# Substitutions in a minibinder against ribosomal protein bL9

The chosen site on bacterial large ribosomal subunit protein bL9 posed a problem of mixed chemistry. Alanines and leucines lay among lysines, glutamates and glutamines, on a helical surface beside a stretch of strand. A binder had to cover the nonpolar groups while leaving their polar neighbours either paired or open to water. All structures and outcomes here came from computational prediction, and none was checked by experiment.

Target sequence: MKIILLKDVEKLGKKGEIKEVADGYARNFLIPNKKAILATKNEIIKLEEQKEIKAQQAEQELSKYQQIATQLDGLELEILAKVGEEEKLFGTVTANQIVEKLKEQGIEVQKNQIKLKDPIKELGEYEINIEFPHNLEANIKVIVVKEEKGKAKHEEN

Starting binder sequence: MKRLEEFEVEYKGERIRVRRLSLQFVDFLAFLNYRFRYRGKAYMVPAVFAYNNEEELEEREEEILKRIKEKIREVLQ

Modelled complex:
Amino acid sequence: MKIILLKDVEKLGKKGEIKEVADGYARNFLIPNKKAILATKNEIIKLEEQKEIKAQQAEQELSKYQQIATQLDGLELEILAKVGEEEKLFGTVTANQIVEKLKEQGIEVQKNQIKLKDPIKELGEYEINIEFPHNLEANIKVIVVKEEKGKAKHEEN
Amino acid sequence: MKRLEEFEVEYKGERIRVRRLSLQFVDFLAFLNYRFRYRGKAYMVPAVFAYNNEEELEEREEEILKRIKEKIREVLQ
């Protein structure tokens, strides 16, 4: 008997799947407990239409993140930092500071989307990964430079 | 199946090499994510299909490829 699952059923399948099961199992357990319905031709067609709508909705939602990822990828952020002896930062550069810097440029990301394992403690260039749902990602370059009034050290690359 | 992993798209007289970064199945949805570079900028393009497994993707290879190429052209416009 072909059935459509209305709920996740352990060791059988997930909601919305079509499964072939023993007739007794369907008639005496799955259907009476509202865990499944008979997979008629009309119900299968209806199910496929609903699945397509959900796919379109998920893709539309991801398009928002895709636009942000496109703005981010290859972006260079310059962060001025105070240094002490031996070129070590007096503080650190954190994910929060990166979020704030991106916001100044009109790009909104969440702290947990920035994959910074440890706060940055030294001057230099750091490639930072930003992750969005369903394996969307972008990479930005964070450039931590010494804060000096009226001077810029630069090497054009 | 390899056509869905790597293919080319023509845009404004240029051939763009496109690679699939990921394929993830969640419930009855297949989430595909593609990457390419165009004029020095990197792009990612998500696509979502109501398919349960790779076999279903393979059966629809040409249709899926056509749709992803259309999305890529839209992103570049």

The 77-residue minibinder began with its sheet against the target's helical surface from K51 to Q66, also reaching target H134 through E137. Each variant added a substitution to the running best, initially the starting design, and was compared with it.

## F31T

Binder F31, on strand 3, packed against target A58, L62 and H134. In terms of predicted binding, F31T was a large step backward from the running best.

Threonine kept only the L62 contact, and binder S22 came away from target N135. The small, partly polar side chain probably could not span the gap between the target's helix and H134 as the phenyl ring had.

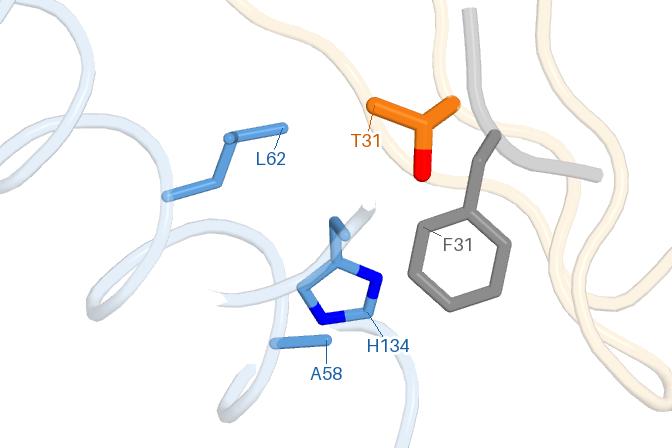
F31T beside target A58, L62 and H134, with the old side chain in gray, the new one in orange and target residues in blue. These views use one predicted model apiece and draw its polar contacts as dashes; the text counts only contacts that most of the models share.

## F28L

Binder F28 sat in a loop and rested on target K51 and K54. For the F28L variant, the predicted strength of binding persisted, and the running best stayed in place.

Leucine touched both lysines and also target K15, while binder D27 gained salt bridges to target K15 and K54. Binder Q24 and V48 lost their hydrogen bonds to the target. Gains and losses may have cancelled, and the lysines' hydrocarbon stems apparently did not need an aromatic partner.

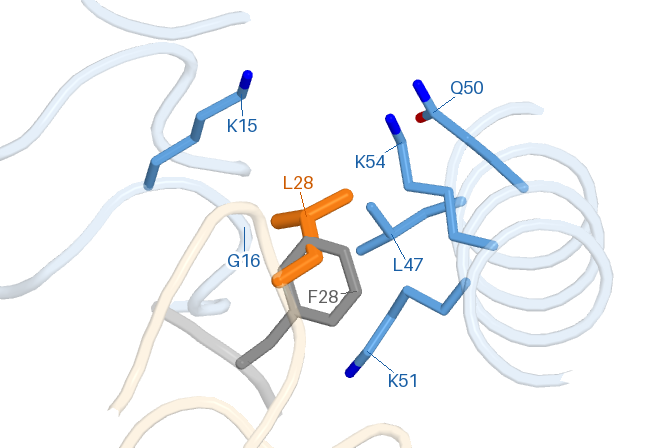
F28L with nearby target residues, including K15, K51 and K54.

## P46R

Binder P46, on strand 4, nestled against target L62, Q66 and L136. After P46R, the binder was predicted to hold the target far more loosely than the running best did.

No reliable bound arrangement emerged, so the arginine's contacts could not be read. A long, charged side chain was plausibly a poor fit for a space bordered by leucines, and removing proline may also have altered the strand's shape.

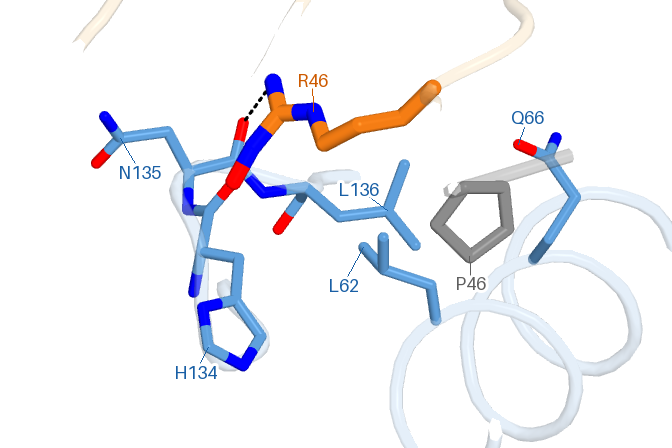
P46R shown with target L62, Q66, H134, N135 and L136.

## V48M

Binder V48, on strand 4, packed on target A55, A58 and E59, and its backbone hydrogen-bonded to E59. In the prediction, the V48M mutant looked like a major step backward.

Methionine still touched A55 and E59 but lost A58 and the hydrogen bond. Binder A50 also left target K51, and the salt bridge from binder R67 to target E59 broke. Alanines let a partner approach a helix closely, so the longer side chain may have propped the surfaces apart.

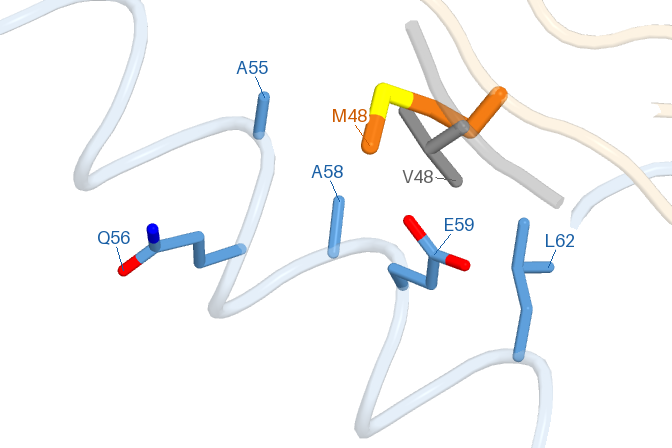
V48M against target A55, Q56, A58, E59 and L62.

## F28G

This substitution removed the loop side chain of binder F28, which lay on target K51 and K54. The predicted call for F28G was no change in binding, so it was not kept.

Glycine only grazed K51, while neighbouring binder L29 picked up target K54. Together with the leucine result, this suggested that the ring contributed little, or that its neighbour could cover for it.

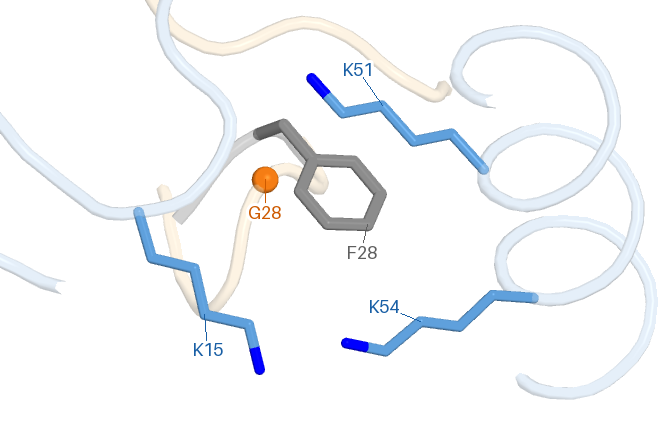
F28G near target K15, K51 and K54.

## F49Y

Binder F49, on strand 4, made only glancing contact with target A55. For predicted binding, F49Y was neither a gain nor a loss, and the running best stood.

Tyrosine brushed A55 just as lightly, and binder V75 gained a contact with target Q66. Adjacent side chains on a strand point in opposite directions, so with V48 facing the target, the added hydroxyl probably had little to engage.

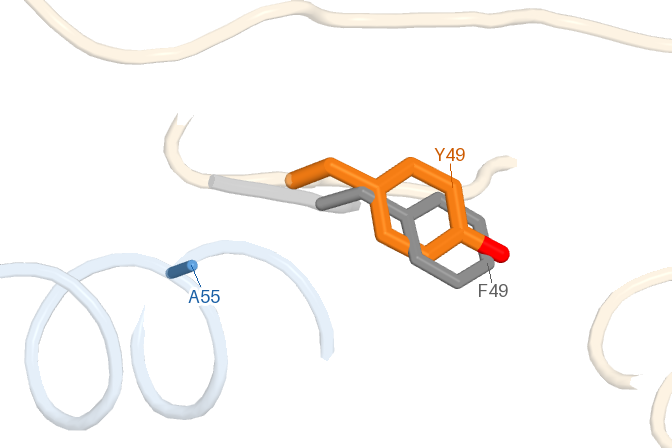
F49Y and target A55.

## L21F

Binder L21, on strand 2, had no consistent contact with the target. With L21F, the computed strength of binding held steady, and the substitution was set aside.

Phenylalanine packed on target E137. Several hydrogen bonds appeared elsewhere, including one from binder N33 to the backbone of target H134, while binder M44 left target L136. A ring against a charged glutamate may offer little, but the contacts did not explain why the other additions brought no benefit.

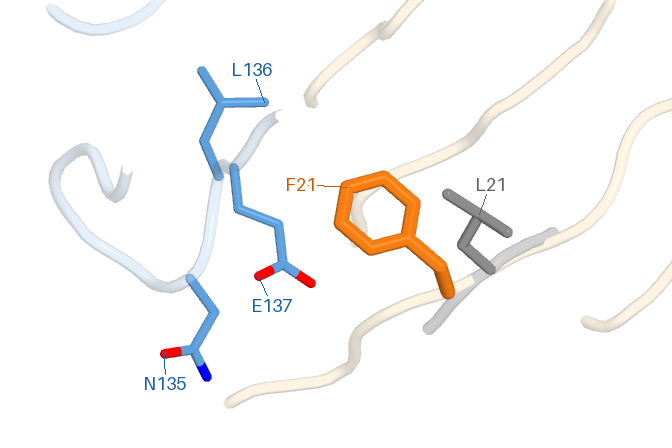
L21F alongside target N135, L136 and E137.

## V45L

Binder V45, on strand 4 between M44 and P46, made no lasting contact with the target. After V45L, the binder was predicted to hold on more tightly, and this variant became the running best.

Leucine itself only skimmed target Q66, and the larger changes lay elsewhere. Binder N33 gained a hydrogen bond to the backbone of target H134 and packed on L136, and binder R35 formed a salt bridge with target D73. Binder M44 left target L136 and now lay by A69 and T70. Binder R67 exchanged target E59 for E52, and binder S22 lost its packing on target N135. The benefit was probably indirect, with the larger side chain adjusting how the sheet sat on the target.

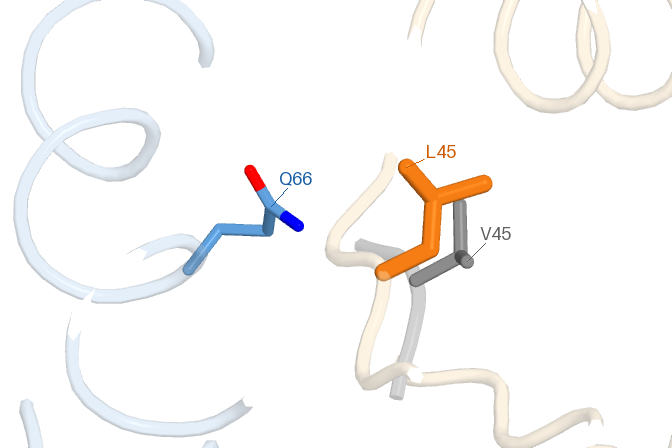
V45L next to target Q66.

## R67K

In the V45L design, binder R67 on helix 1 formed a salt bridge with target E52. The R67K mutant looked like a wash in the prediction and was not carried forward.

Lysine preserved the charge but found no steady partner. The salt bridge therefore seemed dispensable, as exposed ion pairs often are when water competes for both charges.

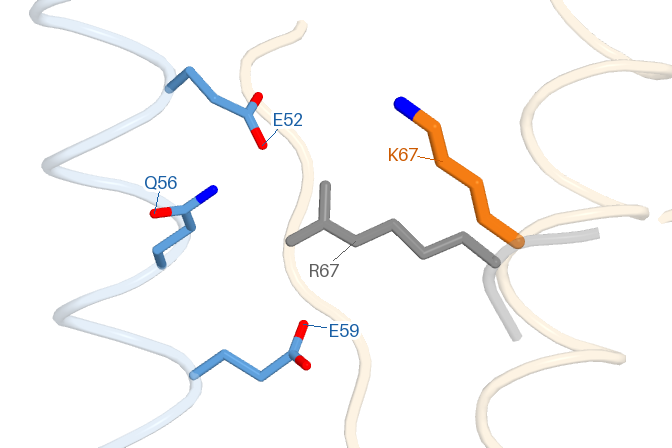
R67K with target E52, Q56 and E59.

## R35N

Binder R35, on strand 3, paired with target D73 in a salt bridge. The prediction for R35N was reduced binding.

The shorter, neutral asparagine made no regular contact. Binder N33 lost its hold on target H134 and L136, and binder M44 returned to target L136 and E137, much as in the starting design. The arginine's reach and charge may have helped maintain the arrangement that came with V45L.

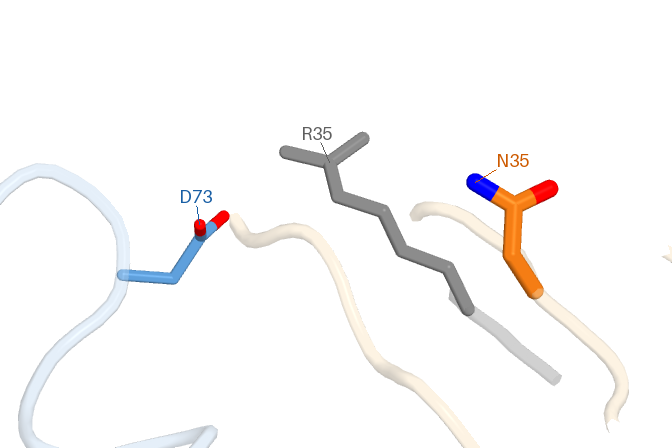
R35N and target D73.

## Q24L

Binder Q24, on strand 2, both hydrogen-bonded to and packed against target H134. In terms of expected binding, Q24L was a step down from the running best.

Leucine retained the packing but could not form the hydrogen bond, which pointed to the amide as the useful part of glutamine. That bond had vanished in F28L without a net cost, though new salt bridges there may have compensated.

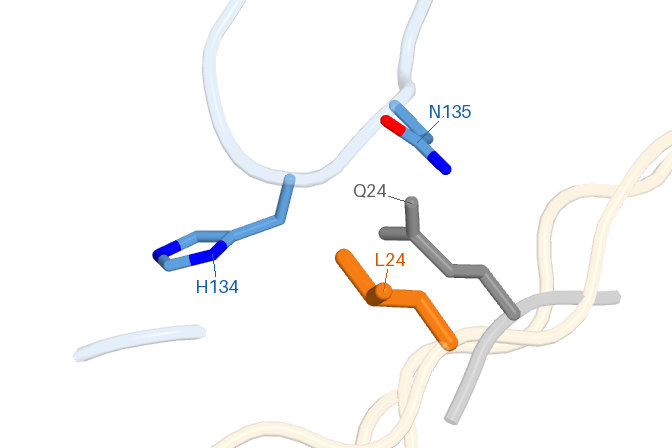
Q24L beside target H134 and N135.

## V48M

This substitution was now made on the V45L background, where binder V48 still packed on target A55, A58 and E59 and made its backbone hydrogen bond to E59. For this variant, the predicted strength of binding shrank sharply.

Methionine again lost A58 and the hydrogen bond. More distant contacts went too, including binder R35 with target D73 and binder N33 with target L136. The same result on both backgrounds supported the idea that the fit here depended on valine's compact shape.

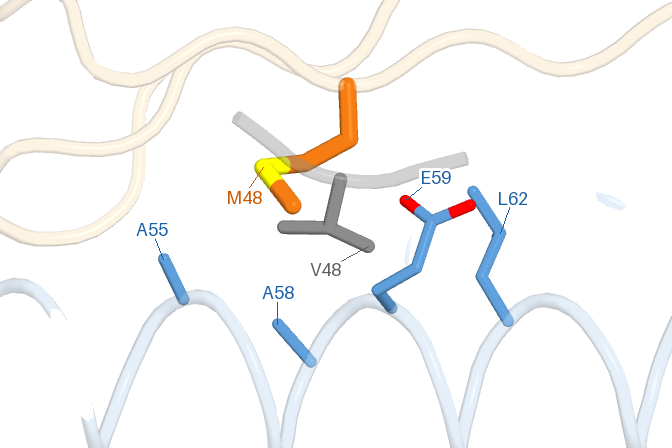
V48M among target A55, A58, E59 and L62.

## M44E

Binder M44, on strand 4, packed on target A69 and D73, and its backbone hydrogen-bonded to target Q66 and T70. After M44E, the modelled binder held the target more loosely than the running best did.

Glutamate made only faint contact with Q66 and L136. Binder R35 lost target D73, and new hydrogen bonds from binder Y51 and N52 near target K51 did not make up the difference. A carboxylate was likely unwelcome beside the nonpolar A69 and the negatively charged D73.

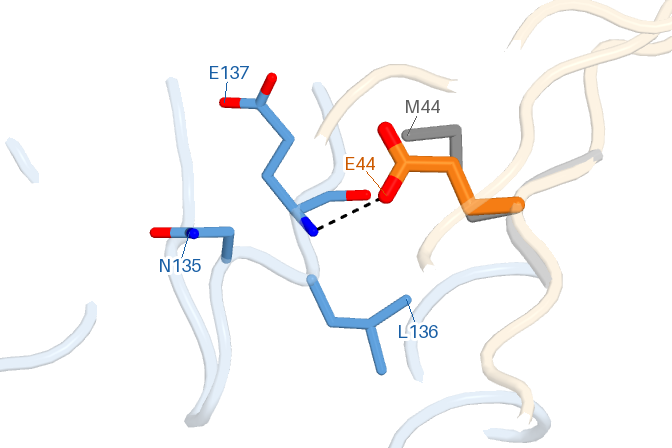
M44E near target N135, L136 and E137, with the old binder laid onto the new pose.

## Y43H

Binder Y43, on strand 4, lay against target T70. By prediction, the Y43H mutant came out about even, leaving the running best unchanged.

The smaller histidine ring scarcely reached T70. Loosening this peripheral contact had no evident cost, suggesting that it carried little of the interface.

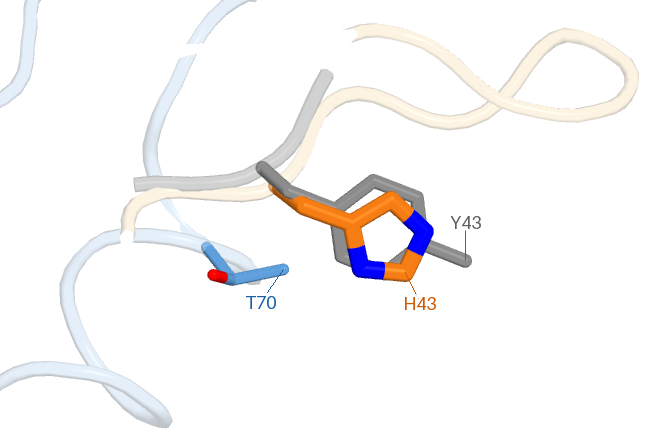
Y43H by target T70.

## F31D

Here aspartate replaced binder F31, the strand 3 ring that bridged target A58, L62 and H134. The predicted call for F31D was greatly reduced binding.

Aspartate packed on and hydrogen-bonded to H134 but lost A58 and L62, and the binder shifted on the target. Binder Q24 lost its hydrogen bond to H134, and binder R35 its salt bridge to target D73. New contacts with target K54 and E17 did not compensate. As with threonine, a small polar group apparently could not replace broad nonpolar coverage.

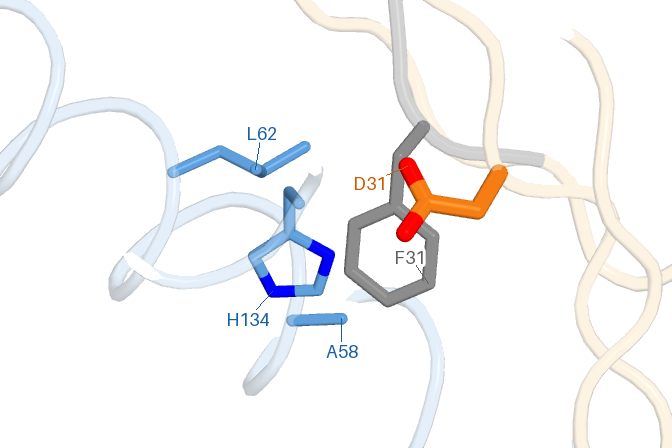
F31D with target A58, L62 and H134.

## A47I

Binder A47, on strand 4, lay at the fringe of target E59. For computed binding, A47I was neither better nor worse than the running best, and it was not adopted.

Isoleucine stayed just as marginal, and binder K71 stopped packing on E59. Lying between the target-facing P46 and V48, the extra bulk probably pointed away from the interface.

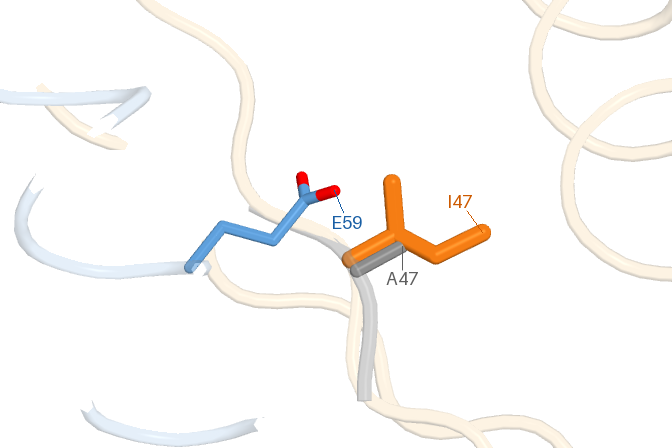
A47I near target E59.

## V75W

Binder V75, near the end of helix 1, only just reached target Q66. For the V75W variant, the predicted strength of binding grew, making V45L+V75W the running best.

Tryptophan packed on both Q66 and T70, although binder M44 lost its backbone hydrogen bond to Q66. The broad indole ring likely covered helical surface that valine was too short to reach. These polar target residues also have hydrocarbon portions on which a ring can rest.

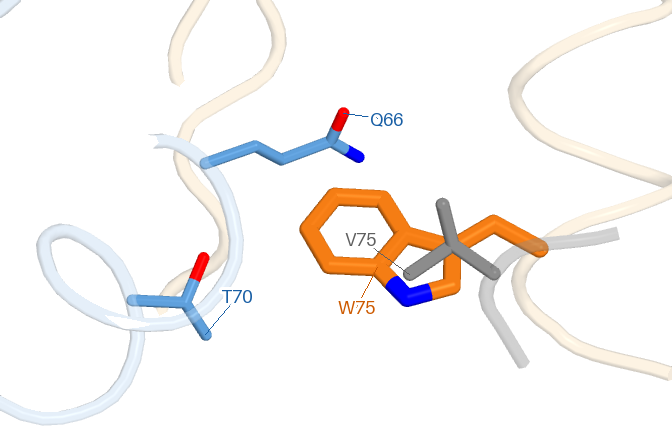
V75W against target Q66 and T70.

## Y43W

In the V45L+V75W design, binder Y43 made only light contact with target T70. After Y43W, the binder was expected to hold on about as tightly as the running best did, so tyrosine stayed.

The larger ring came no closer to packing on T70. Elsewhere, binder F28 moved from target K54 toward G16 and E17, and binder V48 lost its hydrogen bond to target E59. As with histidine, ring size seemed to matter little at this edge position.

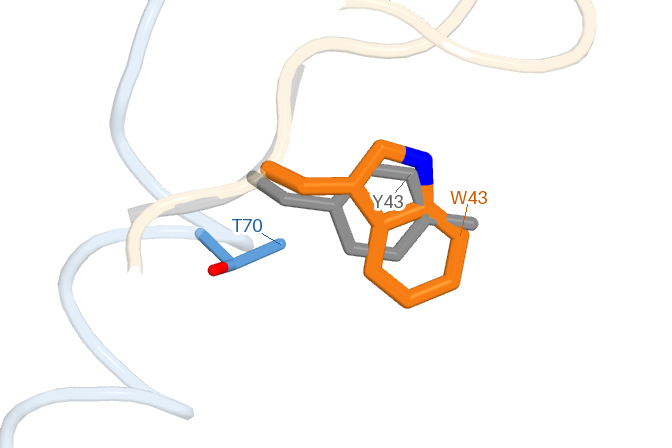
Y43W next to target T70.

## The final design

The best design overall was V45L+V75W. It was predicted to bind better than the starting design, and its interface was modelled with confidence.

Final binder sequence: MKRLEEFEVEYKGERIRVRRLSLQFVDFLAFLNYRFRYRGKAYMLPAVFAYNNEEELEEREEEILKRIKEKIREWLQ

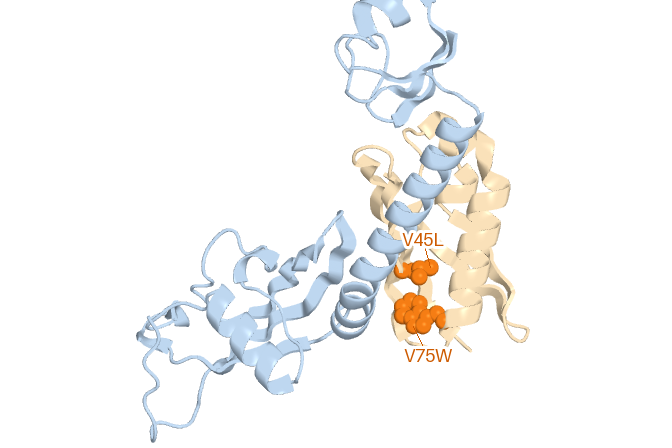
The whole final complex, with the target in pale blue, the binder in pale orange and the side chains that differ from the start as orange spheres.

## What the target wanted from a binder

The predictions favored a closely fitted nonpolar centre. This meant a large hydrophobic side chain at binder F31 across target A58, L62 and H134, a compact valine at binder position 48 over target A55 and A58, and proline rather than arginine at binder position 46 between target L62 and L136.

Around that centre, they favored an amide at binder Q24 for target H134, a long positive side chain at binder R35 for target D73, and an uncharged one at binder M44 by target A69. Binder N33 bonded to the target backbone at H134 and N135, but was never substituted. The predicted gains came from leucine at binder position 45, probably acting indirectly, and tryptophan at position 75 over target Q66 and T70. Binder positions 21, 28, 43, 47, 49 and 67 tolerated the replacements tried without benefiting.

The changes to avoid, according to the predictions, were small polar residues at binder position 31, long side chains at 46 or 48, a negative charge at 44, and loss of the hydrogen-bonding group at 24 or the arginine at 35.